# A nanobody against an XRE family regulator from Paracoccaceae

A site that mixes exposed hydrocarbon with acidic side chains poses a double problem: a binder must cover the nonpolar surface without leaving the nearby carboxylates stripped of water and unpartnered. On this DNA-binding XRE family transcriptional regulator from Paracoccaceae, helical leucines and valine lay between an acidic loop and an acidic C terminus. Every effect on binding described here was computed from modelled structures, and neither the structures nor the effects were measured.

Target sequence, possibly a single domain: MSLNTLAAGEDELLPADYVNRLLNGENALCVYRDLRGMTQAALAEKAGVNRVTVAEIETGRKQGSVATLRALANALGVSLDDLAD

Starting nanobody: EVQLVESGGGLVQTGDSLRLSCAASGSTGIPKIMAWFRQAPGKQRELVARVTRNLITEYADFAKVRFTISRDTAKQTVYLQMSSLRPEDTAVYYCAVLLRGKGYWGQGTQVTVSS

Predicted complex (target, then binder):
């Protein structure tokens, strides 16, 4: 992913429904995955991570390592900052 | 923890202008989005306007002509300039920010517009 893609993603005007979900405390991984139209399985495959790990991060049972979150961010075309708490 | 401090609300007359301010503190990060919402009695909280860190703005239909959102990234502050206020604008106005995938809300500031 190029730097221009990350900057464009930051400039992207997220649909109001997705912004509301994030502001109301929904897990960012889940919201961005939904925005990209991906299942947990598809995201896990693209990111090269365990599907169970994706599910556990989305429910809050697992925080995820920096390496895992970076892989997920890259697969979603967002910055690590968008997913890190 | 991010803390949001709103100011600028009050009681005004129809046709008046009012400027709301909201300063974000407690974090060194730059919010992806800063926004104003409002909630009138008995109604759902609704978006008024939002602005990205690259200053791209979006307004609700009722706000497009009369309200202007802006932000000062160096001060981590978002503003809402409201003009030609009407009684229908009476509400609690809330500042909200999205930072690192997490949303934060202010306590709200009351705006009351009398006839």

Residues are numbered sequentially along each chain, without an antibody numbering scheme. Initially, the binder's Ile33, Phe37, Ala96, Leu98 and Trp105 covered target Val19, Leu22 and Leu23, while its Lys32 formed a salt bridge with target Asp82. Each design was built from and compared with the incumbent, the best design up to that point. All mutations were in the binder.

## CDR3 and its surroundings

With tyrosine in place of Ala96 and histidine in place of Lys102, the first design was predicted to bind far worse. Ala96 had rested against target Leu23, whereas Lys102 had no steady partner. The complex could not be modelled reliably, so crowding by the tyrosine remained a conjecture.

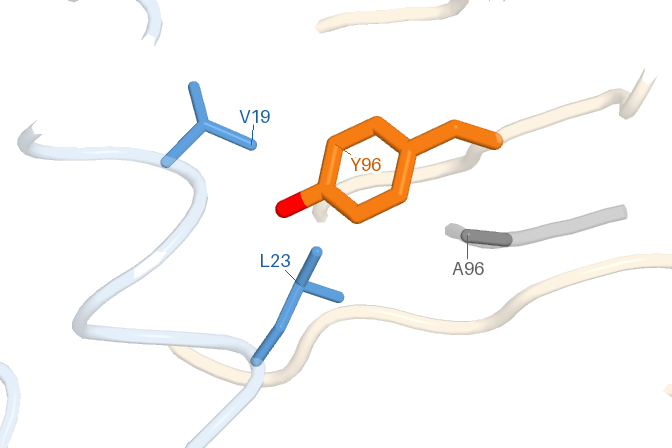
Tyrosine in place of Ala96 near target Val19 and Leu23, with the old side chain gray, the new one orange and target residues blue, as in all close-ups. Dashes in these pictures mark polar contacts in a single prediction; the discussion ignores those that don't recur across predictions.

Glycines in place of Arg50 and Arg100 greatly lowered predicted affinity. In CDR2, Arg50 had touched target Leu13 and hydrogen-bonded to the Leu14 backbone; in CDR3, Arg100 had lain against target Asp81. Both side chains were gone, and no dependable binding geometry emerged.

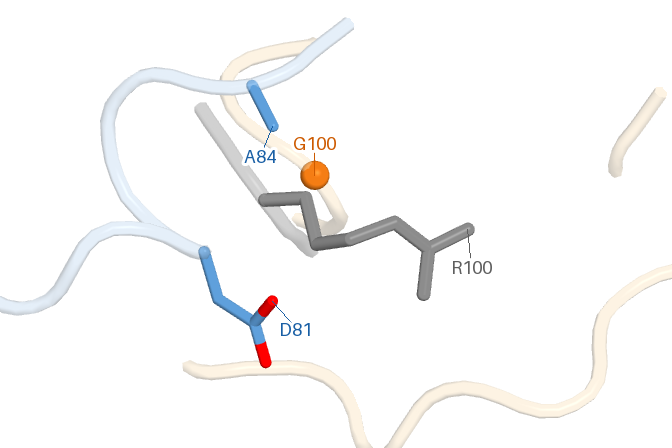
Glycine in place of Arg100, with target Asp81 and Ala84.

Threonine in place of Lys102, together with phenylalanine in place of Gly103, was predicted to be severely damaging. Gly103 had grazed target Leu22 and Leu23, perhaps leaving little room for a ring, but the nanobody's placement became too uncertain to tell.

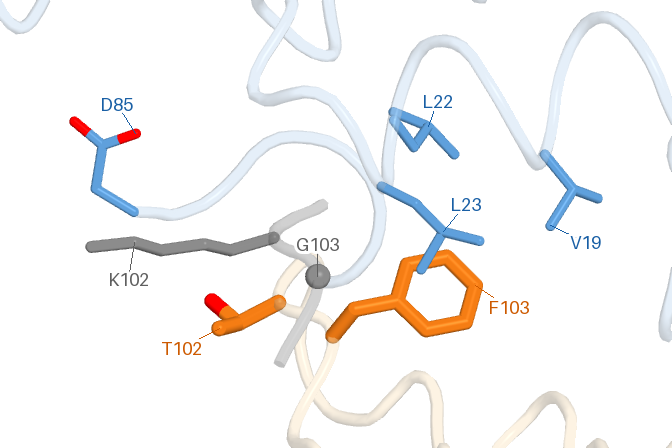
Threonine in place of Lys102 and phenylalanine in place of Gly103, with target Val19, Leu22, Leu23 and Asp85.

Glycine in place of Arg100 alone was predicted to be tolerated, with no gain to displace the incumbent. Contact with target Asp81 faded and binder Arg50 and Glu58 left target Leu13, while binder Lys102 reached target Asp85. The earlier double-glycine result therefore probably arose from losing Arg50, alone or in combination.

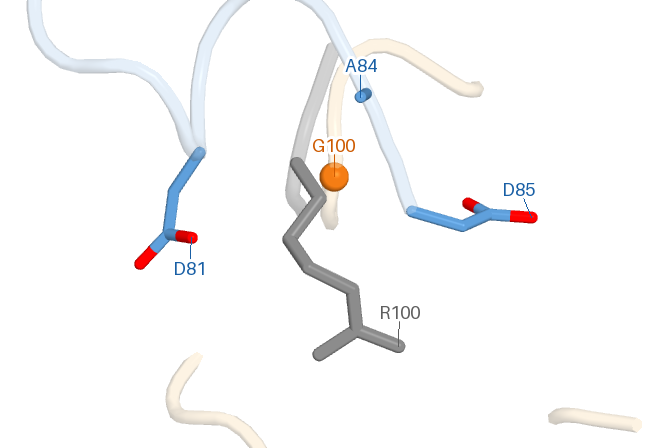
Glycine in place of Arg100, with target Asp81, Ala84 and Asp85.

## CDR2 and the target's acidic loop

The modelled interface improved greatly with tyrosine in place of Arg50 and alanine in place of Gly101, and this design became the incumbent. Tyr50 kept the contact with target Leu13 and the bond to the Leu14 backbone, and added Val19. Ala101 settled against target Leu83 and Ala84, where glycine had only skimmed nearby residues. Binder Leu47, Ile56 and Leu98 also gained contacts with target Ala16, Leu13 and Leu23, respectively. Both mutations plausibly buried more nonpolar surface, though their contributions were not separated.

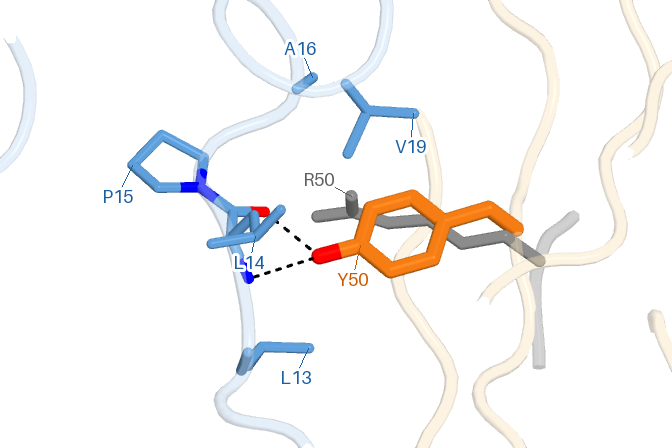
Tyrosine in place of Arg50, with target Leu13, Leu14, Ala16 and Val19.

Predicted affinity rose with asparagine in place of Thr52, which was carried forward. Threonine had made no steady contact, and asparagine only brushed target Asp11, Glu12 and Leu13. The benefit may have been indirect, since neighboring binder Arg53 now lay against Asp11.

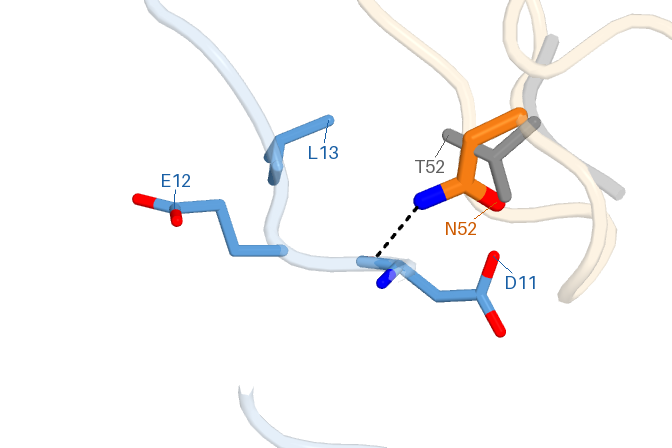
Asparagine in place of Thr52, with target Asp11, Glu12 and Leu13.

Tyrosine in place of Asn52 and lysine in place of Asn54 were together predicted to impair binding severely. Both asparagines had lightly touched target Asp11; Tyr52 merely grazed Glu12, and Lys54 found no lasting partner despite the nearby acids. Binder Tyr50 also lost target Leu13, and binder Ala101 lost a backbone hydrogen bond to target Asp81, suggesting a wider disturbance.

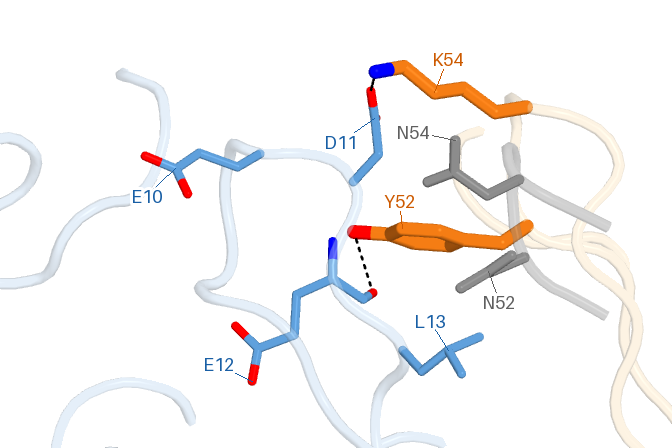
Tyrosine in place of Asn52 and lysine in place of Asn54, with target Glu10, Asp11, Glu12 and Leu13.

## The helical face around Leu22 and Leu23

A design with methionine in place of Ile33 and phenylalanine in place of Gly103 was predicted to bind much worse. Met33 still met target Val19, and Phe103 pressed against target Leu22 and Leu23. However, binder Leu98 lost both leucines and Ala96 lost Leu23, so the ring appeared to displace existing packing.

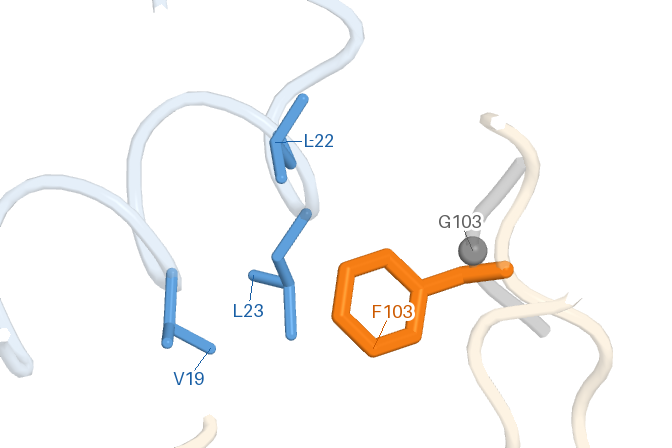
Phenylalanine in place of Gly103, with target Val19, Leu22 and Leu23.

The modelled interface deteriorated with histidine in place of Asn54 and tyrosine in place of Leu98. His54 made fuller contact with target Asp11, and Tyr98 retained target Leu22 and Leu23. The cost may have lain elsewhere: binder Arg53 lost its salt bridge to Asp11, and binder Ala101 its backbone bond to target Asp81.

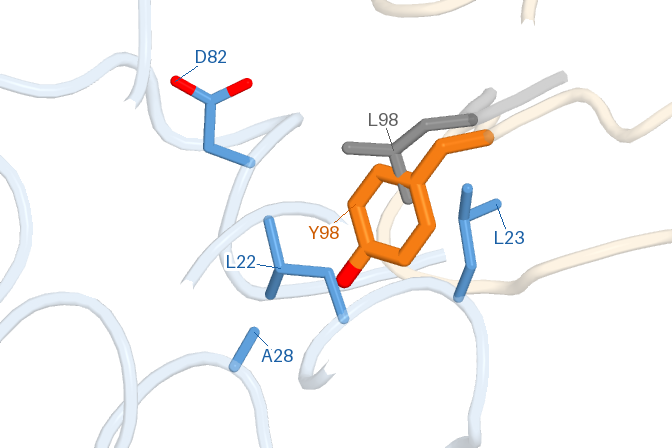
Tyrosine in place of Leu98, with target Leu22, Leu23, Ala28 and Asp82.

## The Leu13 to Val19 patch and its flanks

Leucine in place of Tyr50 left predicted affinity about the same, and tyrosine stayed. Leu50 gave up target Leu13 and the Leu14 backbone bond but covered Ala16 and Val19. Meanwhile, binder Lys32 reached Leu14 and binder Glu58 bonded to the Ala16 backbone. Nonpolar coverage, aided by these shifts, apparently sufficed without a ring.

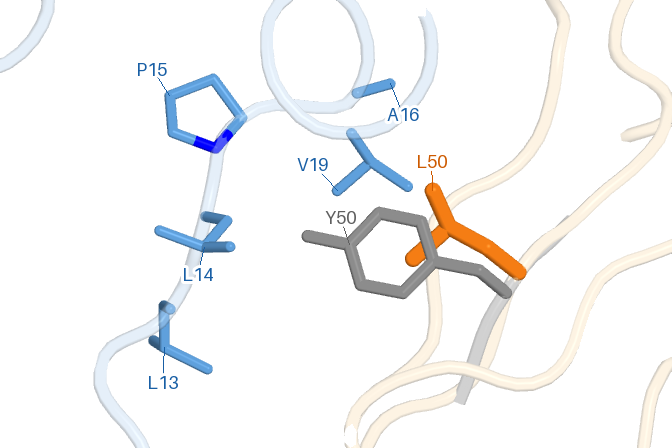
Leucine in place of Tyr50, with target Leu13, Leu14, Ala16 and Val19.

Phenylalanine in place of Arg53 was predicted to impair binding. The ring still lay against target Asp11 but could not form arginine's salt bridge. With no other mutation present, this pointed to the value of charge pairing here.

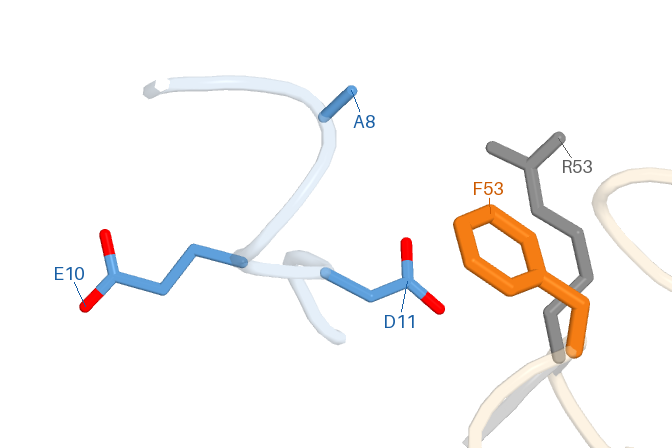
Phenylalanine in place of Arg53, with target Ala8, Glu10 and Asp11.

Tryptophan in place of Tyr50 with tyrosine in place of Arg100 was predicted to be tolerated, leaving the incumbent unchanged. Trp50 kept the bond to the target's Leu14 backbone and the Val19 contact, trading Leu13 for Ala16. Tyr100 lay against target Asp81 as arginine had, and binder Ala101 moved its backbone bond from Asp81 to Ala84. The exchanges seemed to balance.

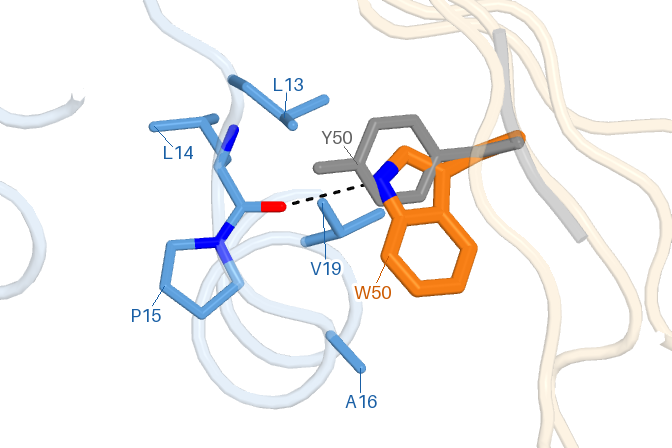
Tryptophan in place of Tyr50, with target Leu13, Leu14, Ala16 and Val19.

Predicted affinity fell steeply with tyrosine in place of the binder's Lys32 and histidine in place of Arg100. The new tyrosine touched target Leu14 and bonded to the Glu12 backbone, but the salt bridge to Asp82 was gone. His100 kept target Asp81. Because position 100 had accepted other residues, losing the lysine was the likelier cause.

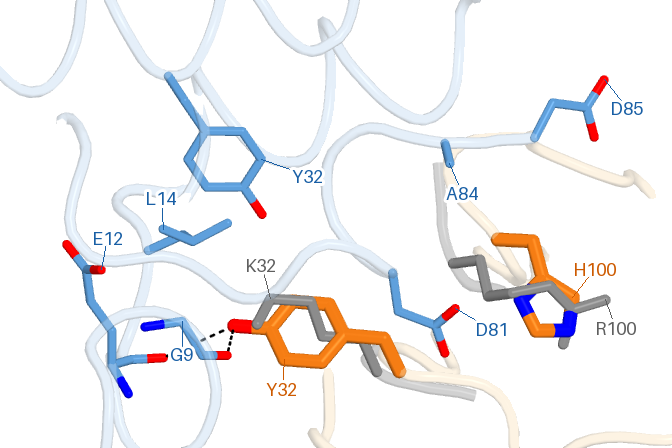
Tyrosine in place of binder Lys32 and histidine in place of Arg100, with target Glu12, Leu14 and Asp81.

Tryptophan in place of Gly103, on its own, was predicted to be highly damaging. Glycine had just skimmed target Leu22 and Leu23, and with the indole no reliable complex was obtained. Along with both Phe103 designs, this suggested too little space for a ring, or a backbone that needed glycine's flexibility.

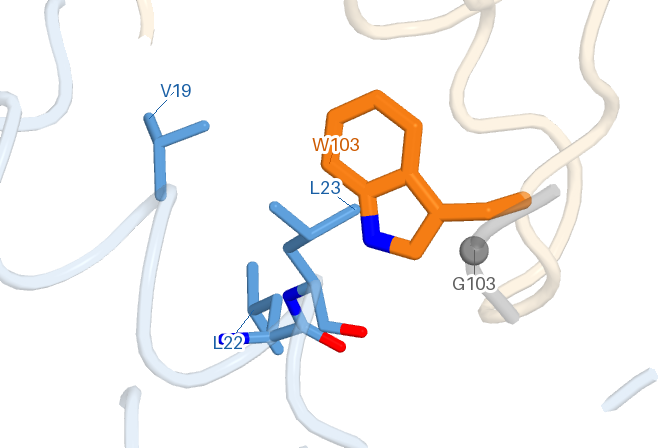
Tryptophan in place of Gly103, with target Val19, Leu22 and Leu23.

With tyrosine in place of Arg53 and phenylalanine in place of Asn54, the nanobody was predicted to bind worse. Tyr53 had no steady contact where arginine had paired with target Asp11, and binder Ala101 lost its backbone bond to target Asp81. Phe54 leaned on Asp11, but a ring was probably a poor replacement for a countercharge.

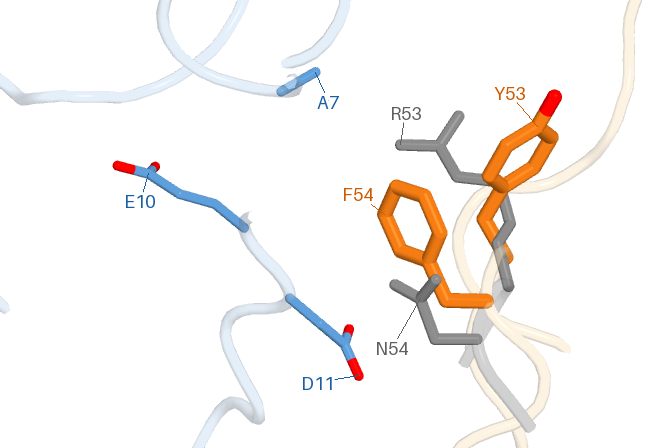
Tyrosine in place of Arg53 and phenylalanine in place of Asn54, with target Ala7, Glu10 and Asp11.

## CDR1, CDR2 and the target's C terminus

Phenylalanine in place of Gly29 and aspartate in place of Glu58 were jointly predicted to be advantageous, and both entered the incumbent. Phe29 gave CDR1 a new contact with target Asp81, while Asp58, like glutamate, only brushed target Leu13. Binder Tyr50 added contact and a hydrogen bond with the target's Ala16, the latter to its backbone, and binder Lys32 reached target Leu14. Either mutation could have promoted this closer fit.

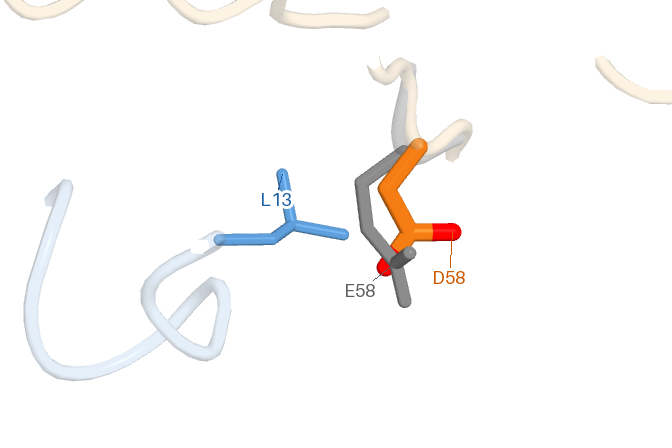
Aspartate in place of Glu58, with target Leu13.

The modelled interface deteriorated sharply with aspartate in place of Tyr50 and arginine in place of Asn52. Asp50 scarcely reached target Val19 and lost tyrosine's backbone bonds. Arg52 left target Asp11 to take over Leu13 and the Leu14 backbone bond. A short, charged group at position 50 presumably suited this nonpolar patch poorly.

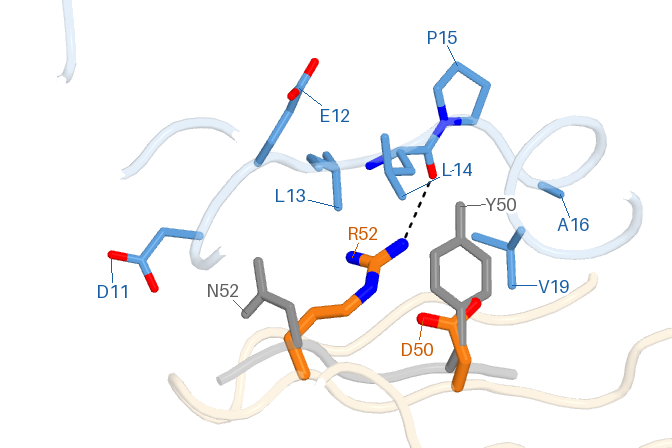
Aspartate in place of Tyr50 and arginine in place of Asn52, with target Asp11, Leu13, Leu14, Ala16 and Val19.

Serine in place of Phe29 and arginine in place of Tyr50 were predicted to impair binding greatly. Ser29 made no steady contact with target Asp81. Arg50 held target Leu13 and the Leu14 backbone but lost Ala16 and Val19, implying that this hydrogen bond could not make up for lost coverage at the two positions.

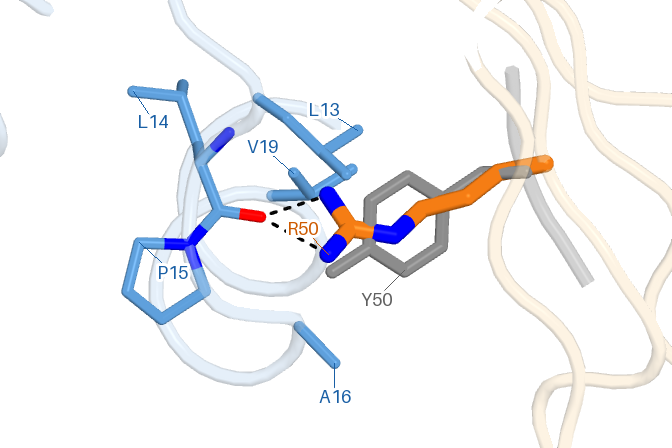
Arginine in place of Tyr50, with target Leu13, Leu14, Ala16 and Val19.

Methionine in place of Arg100 with leucine in place of Ala101 caused a large fall in predicted affinity. In this incumbent, Arg100 formed a salt bridge with target Asp81 and bonded to the Asp85 backbone; methionine merely touched Asp85. Leu101 contacted target Leu83, Ala84 and Asp85 but lost alanine's backbone bond to Ala84. Lost charge pairing, excess bulk or both may have been responsible.

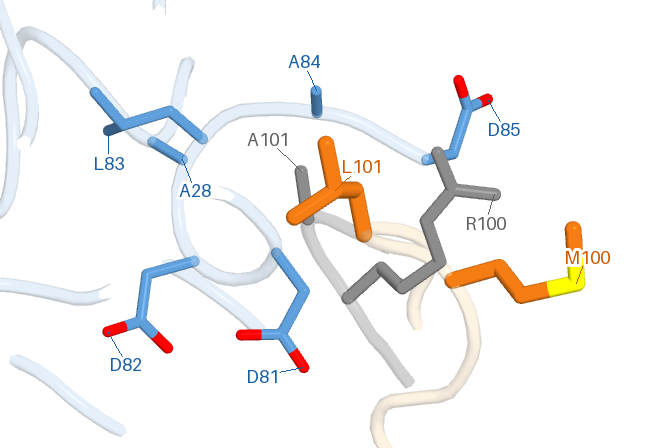
Methionine in place of Arg100 and leucine in place of Ala101, with target Asp81, Leu83, Ala84 and Asp85.

## The whole interface

The best design overall carried Phe29, Tyr50, Asn52, Asp58 and Ala101. Its interface was modelled with confidence, and it was predicted to bind far better than the starting nanobody.

Final sequence: EVQLVESGGGLVQTGDSLRLSCAASGSTFIPKIMAWFRQAPGKQRELVAYVNRNLITDYADFAKVRFTISRDTAKQTVYLQMSSLRPEDTAVYYCAVLLRAKGYWGQGTQVTVSS

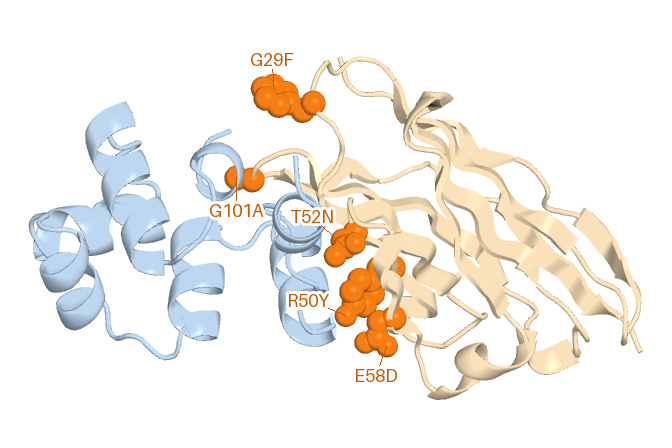
The final complex, with the target pale blue, the binder pale orange and side chains that differ from the start as orange spheres.

The predictions favored a nonpolar center flanked by positive charge. Binder position 50 suited a sizable hydrophobic side chain over target Ala16 and Val19, with tyrosine, leucine and tryptophan faring similarly. Binder Ile33, Phe37, Ala96, Leu98 and Trp105 maintained the cover on target Val19, Leu22 and Leu23. At the edges, the models favored binder Arg53 against target Asp11 and binder Lys32 against target Asp82, along with asparagine at 52. Phe29 near target Asp81 and Ala101 near target Leu83 and Ala84 each arrived in a favorable pair of mutations, while Arg100 was replaceable in earlier incumbents but possibly not once it formed a salt bridge.

The predictions disfavored rings at binder positions 53 and 103. Less certainly, since other mutations accompanied them, they also argued against glycine or charge at 50, loss of the lysine at 32, and added bulk at 52, 96, 98 or 101.